# Reading an Antibody Interface: A Fungal Effector Protein

The target is a candidate secreted effector protein from *Blumeria hordei*, the fungus that causes powdery mildew on barley. The binder is an antibody Fv, a paired heavy-chain and light-chain variable domain. Every structure here is a computed model, and every verdict on binding is a prediction drawn from the modelled interface, not a laboratory measurement.

Target sequence: MKFFSSASTAALTCLLSLVPVAHGEPYFKCTQNTIFTMAELQRDKVYFLETNAKHGDPLGPNGEAYPTHRYSMIPNRGYTTTYLFQLVDEAPTFRVFEKQSREFYPCNLIEN

Starting design: VH: QVQLVQSGGGVVQPGRSLKLSCLASGYIFGDSSMNWVKQRPGRGLEWIGRIEAQLDIIHYNQDFKDRFTISRDKSKNTLYLQMNSLRPEDTAVYYCARNKNGPAADWGQGTLVTVSS VL: DIQMTQSPSTLSASVGDRVTITCKASENVYRSVSWYQQKPGKAPKLLIYGASTLQTGVPSRFSGSGSGTDFTLTISSLQPDDFATYYCGQKSWSSDTFGQGTKVEVK

Residues are numbered sequentially along each chain as shown, not by an antibody numbering scheme.

## The site

In the starting model, the antibody gripped two target loops, one around Leu59 to Pro67 and the other around Val88 to Thr93. The surface was mixed: Glu50, Glu64, Asp89 and Glu90 carried negative charge, while Pro61, Pro67, Leu87 and Val88 offered nonpolar contact. The light chain mostly covered the first loop, and the heavy chain mostly covered the second.

The starting design was the first running best. Each mutant below was compared with the running best of its moment, and replaced it only if it was predicted to be better.

## Light-chain Arg31 to Thr

Arg31, in CDR-L1, packed against target Gly63 and shared a backbone-to-backbone hydrogen bond with it. What might a shorter, uncharged side chain do here?

Predicted affinity increased, and the mutant became the running best. Thr31 made only slight contact with target Asn62 and Gly63, and the hydrogen bond was gone. The local contacts therefore do not explain the gain, though heavy-chain Leu55 and light-chain Lys91 picked up packing on target Leu87 and Glu64.

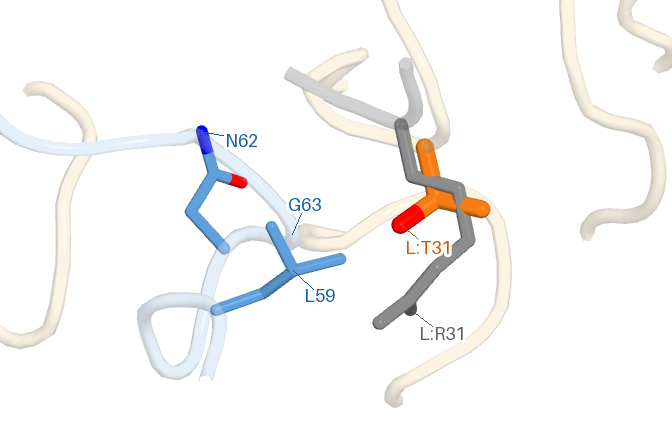
Light-chain Arg31 to Thr, with the old side chain in gray, the new one in orange and target residues Leu59, Asn62 and Gly63 in blue. Each close-up shows one of several predicted models, with close polar atoms joined by dashes; the text counts only contacts that most of the models share.

## Light-chain Tyr30 to Leu

Next door in CDR-L1, Tyr30 only grazed target Gly63 in the running best. The mutation exchanged an aromatic ring with a hydroxyl for a smaller, purely nonpolar side chain.

This mutant outperformed the running best in silico and took its place. Leu30 now packed on target Leu59, and the pairing of two nonpolar side chains probably contributed.

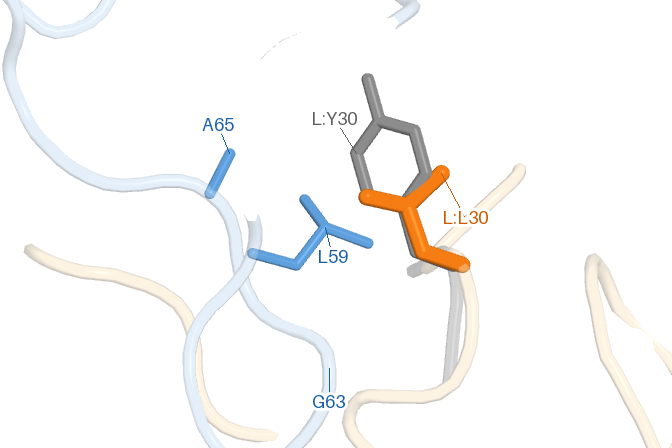
Light-chain Tyr30 to Leu, shown with target residues Leu59, Gly63 and Ala65.

## Heavy-chain Lys100 to Glu, with light-chain Val29 to Ile

Lys100, in CDR-H3, formed a salt bridge with target Glu90. Val29, in CDR-L1, lay lightly against target Gly63. One mutation reversed a charge; the other slightly enlarged a nonpolar side chain.

Together they produced a large predicted loss, and the running best stood. The model no longer placed the antibody reliably, so there were no new contacts to read. Setting Glu100 near Glu90 would be expected to cause repulsion, but the pair was not tested separately.

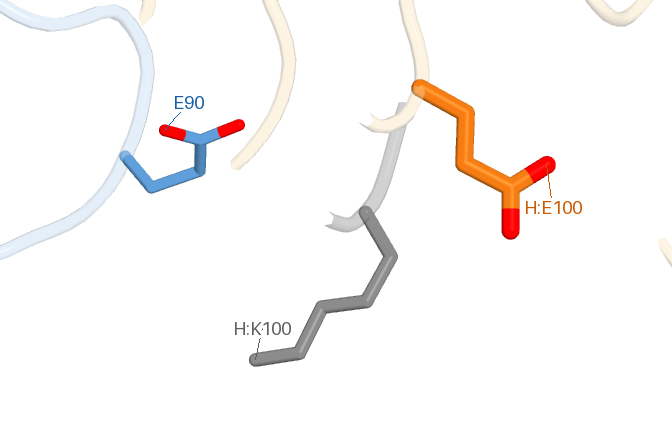
Heavy-chain Lys100 to Glu, shown with target residue Glu90.

## Heavy-chain Asp31 to Ser and Gly102 to Trp

Asp31, in CDR-H1, packed on target Ala91 and bonded to it backbone to backbone. Gly102, in CDR-H3, lay lightly against target Asn62, Glu64 and Glu90. Here a charged residue became small and polar, while the smallest residue became the largest.

The mutant underperformed badly in silico and was dropped. Again the model gave no dependable placement. Crowding by Trp102 is a plausible cause, but the contribution of Ser31 cannot be separated from it.

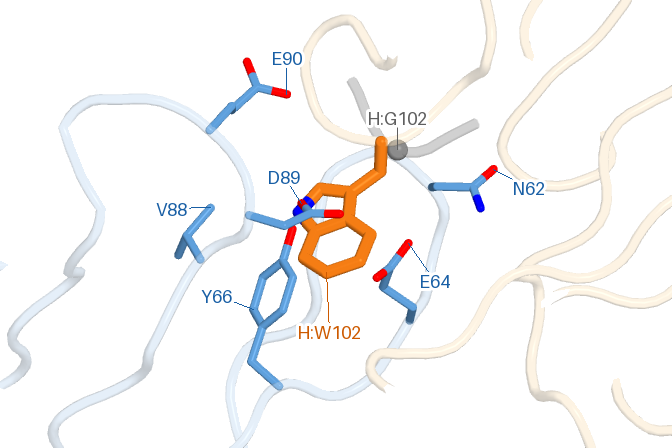
Heavy-chain Gly102 to Trp, laid onto the earlier design's pose, with target residues Asn62, Glu64, Tyr66, Val88, Asp89 and Glu90.

## Heavy-chain Ser32 to His and Glu52 to Gly

Ser32, in CDR-H1, just reached target Asp89. Glu52, in CDR-H2, had no lasting contact with the target. The mutations put a larger, polar ring at one position and removed a negative charge at the other.

A predicted gain followed, and this mutant became the running best. His32 packed on target Glu90. Nearby, heavy-chain Ser33 gained a hydrogen bond to Asp89, and heavy-chain Arg50 formed a salt bridge with it, while the salt bridge from Lys100 to Glu90 disappeared. Removing Glu52 may have eased repulsion at this acidic site, but the two mutations share the credit.

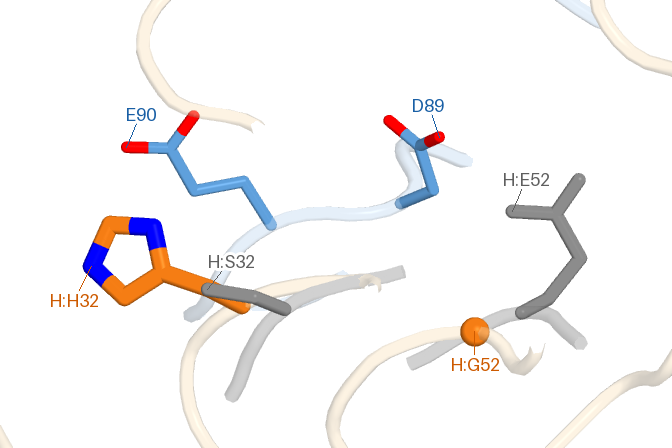
Heavy-chain Ser32 to His and Glu52 to Gly, shown with target residues Asp89 and Glu90.

## Light-chain Ser32 to Tyr and Val33 to Leu

In CDR-L1, Ser32 packed on target Glu64, and Val33 made slight contact with target Asn62. Both replacements were bulkier.

The pair was predicted to hurt severely, so the running best was unchanged. No trustworthy pose emerged from which to read new contacts. Too much bulk in a close-fitting loop is one possible reason, without showing which mutation mattered more.

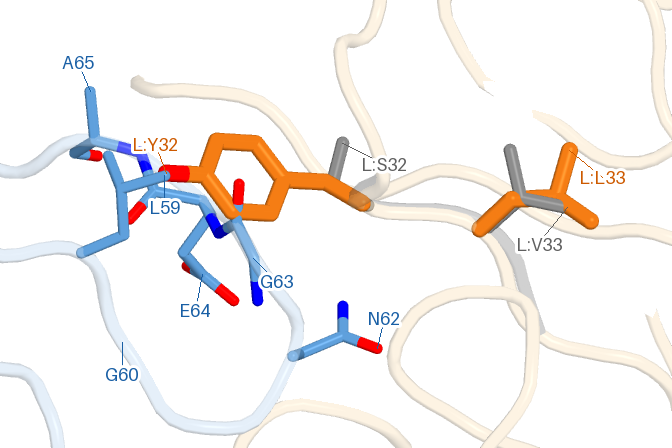
Light-chain Ser32 to Tyr and Val33 to Leu, laid onto the earlier design's pose, with target residues Leu59, Gly60, Asn62, Gly63, Glu64 and Ala65.

## Light-chain Trp93 to Val

Trp93, in CDR-L3, packed across five target residues: Glu50, Pro67, Leu87, Val88 and Asp89. Valine is also nonpolar, but far smaller and not aromatic.

Predicted affinity decreased sharply, and the mutant was set aside. The modelled placement became unreliable. Because this mutation stood alone, the loss can be assigned to it, probably because valine cannot cover the same broad patch.

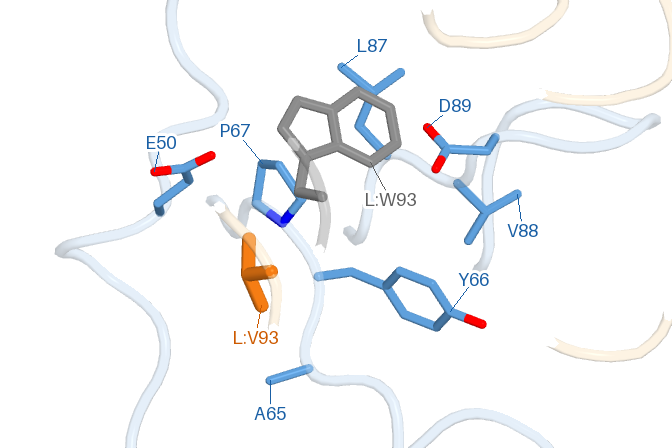
Light-chain Trp93 to Val, shown with target residues Glu50, Ala65, Tyr66, Pro67, Leu87, Val88 and Asp89.

## Heavy-chain Ser33 to Asp

Ser33, in CDR-H1, was closely engaged with target Asp89, through packing, a backbone-to-backbone hydrogen bond and side-chain hydrogen bonds. The mutation introduced a negative charge there.

A large predicted loss resulted, and the running best remained. Asp33 still packed on Asp89, but the hydrogen bonds were gone, as was the salt bridge from heavy-chain Arg50. Repulsion between the two acids is the likely reason.

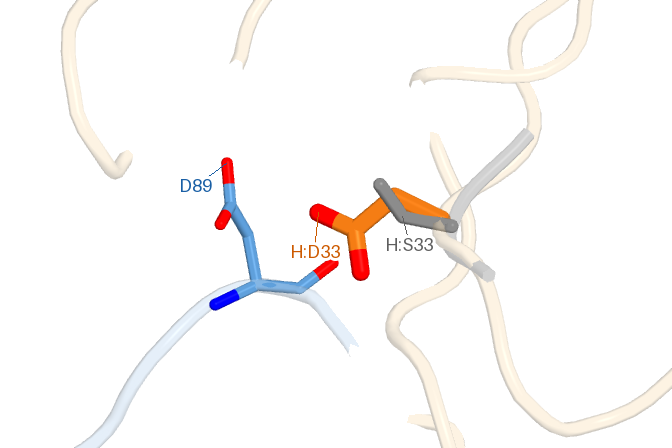
Heavy-chain Ser33 to Asp, shown with target residue Asp89.

## Light-chain Ser32 to Asp

Ser32 still packed on target Glu64 in the running best. Aspartate is only modestly larger than serine, but negatively charged.

In silico, the mutant fell far short and was not kept. The model lost a dependable placement. Charge repulsion with Glu64 probably contributed.

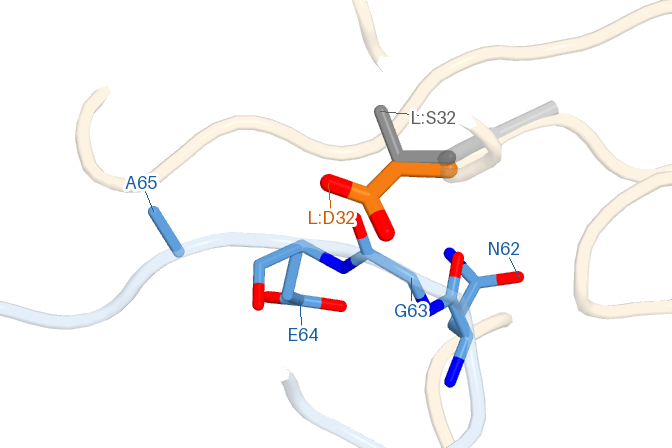
Light-chain Ser32 to Asp, laid onto the earlier design's pose, with target residues Asn62, Gly63, Glu64 and Ala65.

## Light-chain Lys91 to Arg

Lys91, in CDR-L3, formed salt bridges with both target Glu64 and Asp89, and packed on Glu64. Arginine keeps the positive charge on a larger side chain.

The mutant underperformed, and the running best stayed in place. Arg91 held its salt bridge with Asp89 but lost its contacts with Glu64. The lost partner may explain the result.

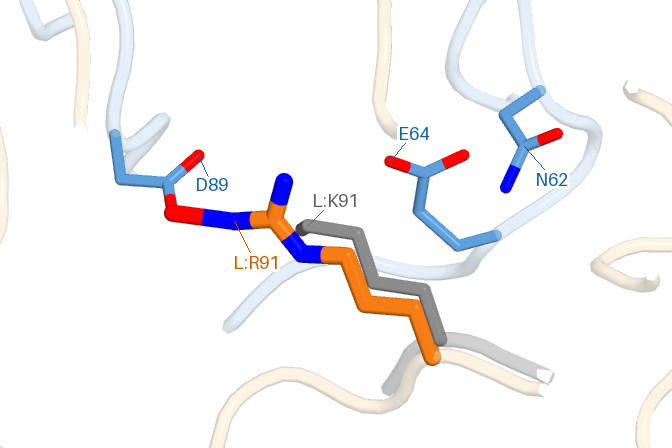
Light-chain Lys91 to Arg, shown with target residues Asn62, Glu64 and Asp89.

## Light-chain Leu30 to Tyr and Ser94 to Asp

Leu30 packed on target Leu59, while Ser94, in CDR-L3, made slight contact with target Glu50. The first mutation restored the starting residue; the second added a negative charge.

The combination brought a predicted loss and was not adopted. Tyr30 packed on Leu59 and Ala65, and light-chain Ser32 gained hydrogen bonds to Asn62, yet Asp94 sat near Glu50. That like-charge pairing may have outweighed the gains, though the two effects were not isolated.

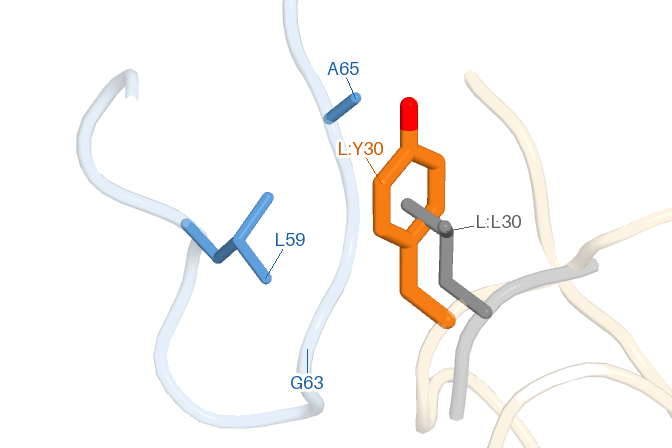
Light-chain Leu30 to Tyr, shown with target residues Leu59, Gly63 and Ala65.

## Light-chain Tyr49 to Arg and Gly50 to Val

Tyr49, a framework residue, packed on target Pro61 and Asn62. Gly50, in CDR-L2, made a hydrogen bond to Asn62 through its backbone.

This mutant was expected to bind less well, and the running best held. Arg49 hydrogen-bonded to the backbone of Pro61, and Val50 kept the bond to Asn62 while adding packing. Elsewhere, heavy-chain His32 lost Glu90 and Arg50 lost Asp89. Those losses may have outweighed the local gains, whichever mutation caused them.

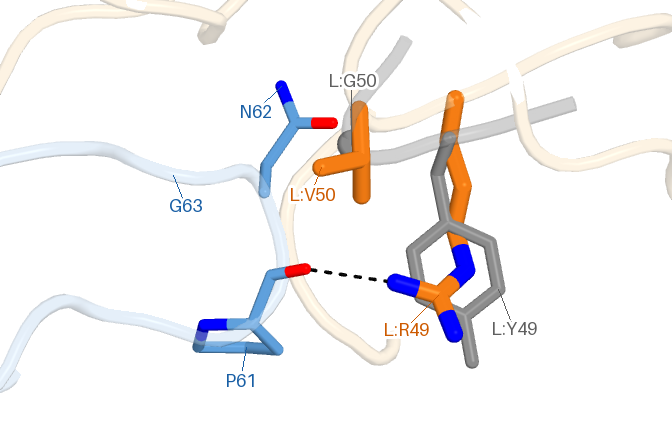
Light-chain Gly50 to Val and Tyr49 to Arg, shown with target residues Pro61, Asn62 and Gly63.

## Light-chain Lys91 to Tyr

Lys91 was again bridging Glu64 and Asp89. Tyrosine offers an aromatic ring but no positive charge.

The predicted loss was large, and the mutant was rejected. Its placement on the target was no longer reliable. Losing the charge that faced two acids is the simplest explanation.

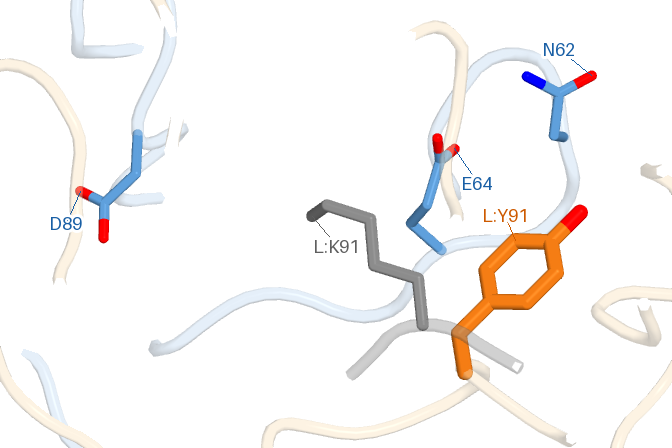
Light-chain Lys91 to Tyr, shown with target residues Asn62, Glu64 and Asp89.

## Heavy-chain Ser33 to Ala, with light-chain Thr31 to Arg

Ser33 held Asp89 through its backbone and side chain, while Thr31 only brushed Asn62 and Gly63. One mutation removed a hydroxyl; the other restored the starting arginine.

Predicted affinity rose, and this mutant became the running best. Ala33 kept its packing and backbone hydrogen bond with Asp89, while Arg31 regained both kinds of contact with Gly63. The recovered Gly63 contacts may have helped, but the pair cannot be untangled.

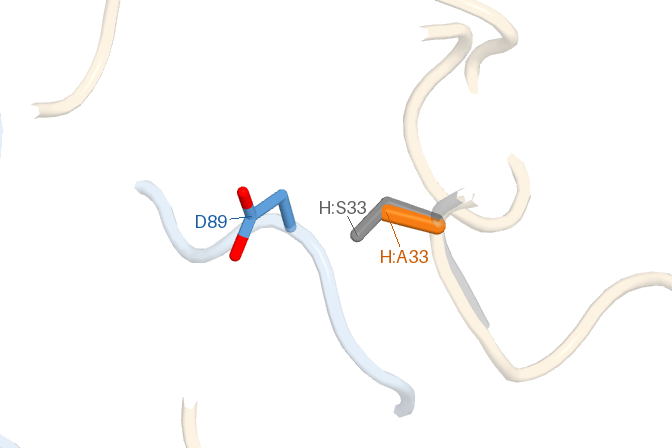
Heavy-chain Ser33 to Ala, shown with target residue Asp89.

## Heavy-chain Lys100 to Arg, with light-chain Ser32 to Tyr

Lys100 now made only slight contact with Glu90, and Ser32 packed on Glu64. The first mutation conserved charge; the second added an aromatic ring.

In silico, the mutant was much worse, so the running best was retained. Arg100 touched Glu90 no more firmly than lysine had. Tyr32 gained contacts with Asn62, Gly63 and Glu64, but light-chain Leu30 lost Ala65 and Arg31 lost Gly63. The larger ring may have disturbed its neighbours.

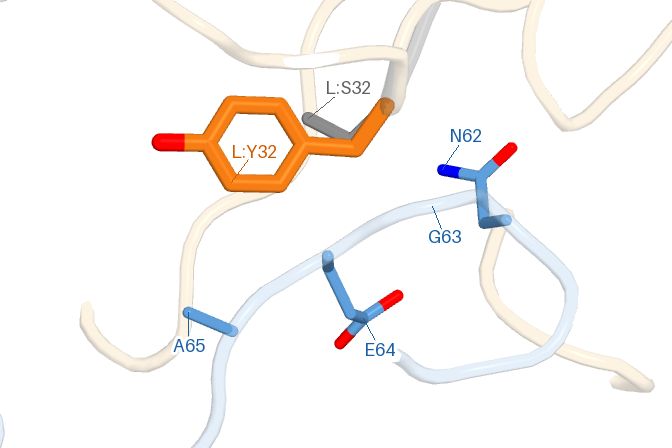
Light-chain Ser32 to Tyr, shown with target residues Asn62, Gly63, Glu64 and Ala65.

## Heavy-chain His32 to Phe and Leu55 to Phe

His32 packed on target Glu90, and Leu55, in CDR-H2, packed on target Gln42 and Thr93. Both positions received a nonpolar aromatic ring.

Predicted affinity was essentially unchanged, so the running best was kept. Phe32 still packed on Glu90, and Phe55 spread over Gln42, Lys45, Leu87 and Phe94. Meanwhile, heavy-chain Gln54 lost packing on Ala91 and Pro92, which may have offset the gain.

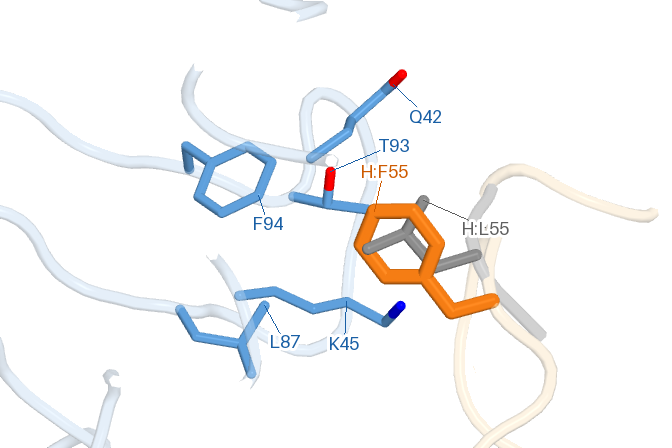
Heavy-chain Leu55 to Phe, shown with target residues Gln42, Lys45, Leu87, Thr93 and Phe94.

## The overall best

The best design was the mutant carrying heavy-chain Ala33 and light-chain Arg31. It differed from the start by heavy-chain His32, Ala33 and Gly52 and light-chain Leu30, and its predicted improvement over the start was large.

Best design: VH: QVQLVQSGGGVVQPGRSLKLSCLASGYIFGDHAMNWVKQRPGRGLEWIGRIGAQLDIIHYNQDFKDRFTISRDKSKNTLYLQMNSLRPEDTAVYYCARNKNGPAADWGQGTLVTVSS VL: DIQMTQSPSTLSASVGDRVTITCKASENVLRSVSWYQQKPGKAPKLLIYGASTLQTGVPSRFSGSGSGTDFTLTISSLQPDDFATYYCGQKSWSSDTFGQGTKVEVK

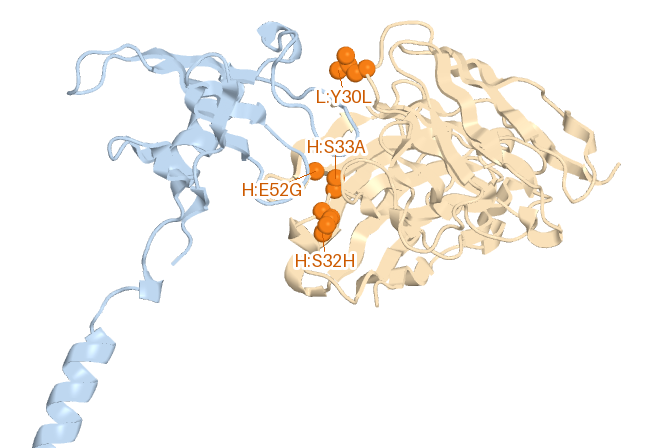
The whole final complex, with the target in pale blue, the binder in pale orange and the side chains that differ from the start as orange spheres.

## What this target wants from a binder

The predictions favor a broad aromatic side chain at light-chain 93, where tryptophan covers Glu50, Pro67, Leu87, Val88 and Asp89. They also favor lysine at light-chain 91, facing Glu64 and Asp89: arginine kept the charge but did less well, and tyrosine did far worse.

Light-chain 32 seems to need a small, neutral residue. Aspartate alone was predicted to hurt badly, and both mutants with tyrosine fared poorly, though each carried a second mutation. Leucine suits light-chain 30, where it outperformed tyrosine when tested alone. Light-chain 31 gives no simple rule, since threonine helped in one background and arginine arrived with a gain in another.

On the heavy chain, position 33 should stay small and uncharged beside Asp89. Alanine was compatible with a gain, while aspartate was strongly disfavored. Histidine at 32 came with a gain shared with Gly52, and aromatic rings at 32 and 55 together made no clear difference.

The broadest warning concerns negative charge. Every mutant that added an acid near Glu50, Glu64, Asp89 or Glu90 was predicted to be worse, although only the aspartates at heavy-chain 33 and light-chain 32 were tested alone. Extra contacts are not enough either: a new side chain must also leave its neighbours' contacts intact.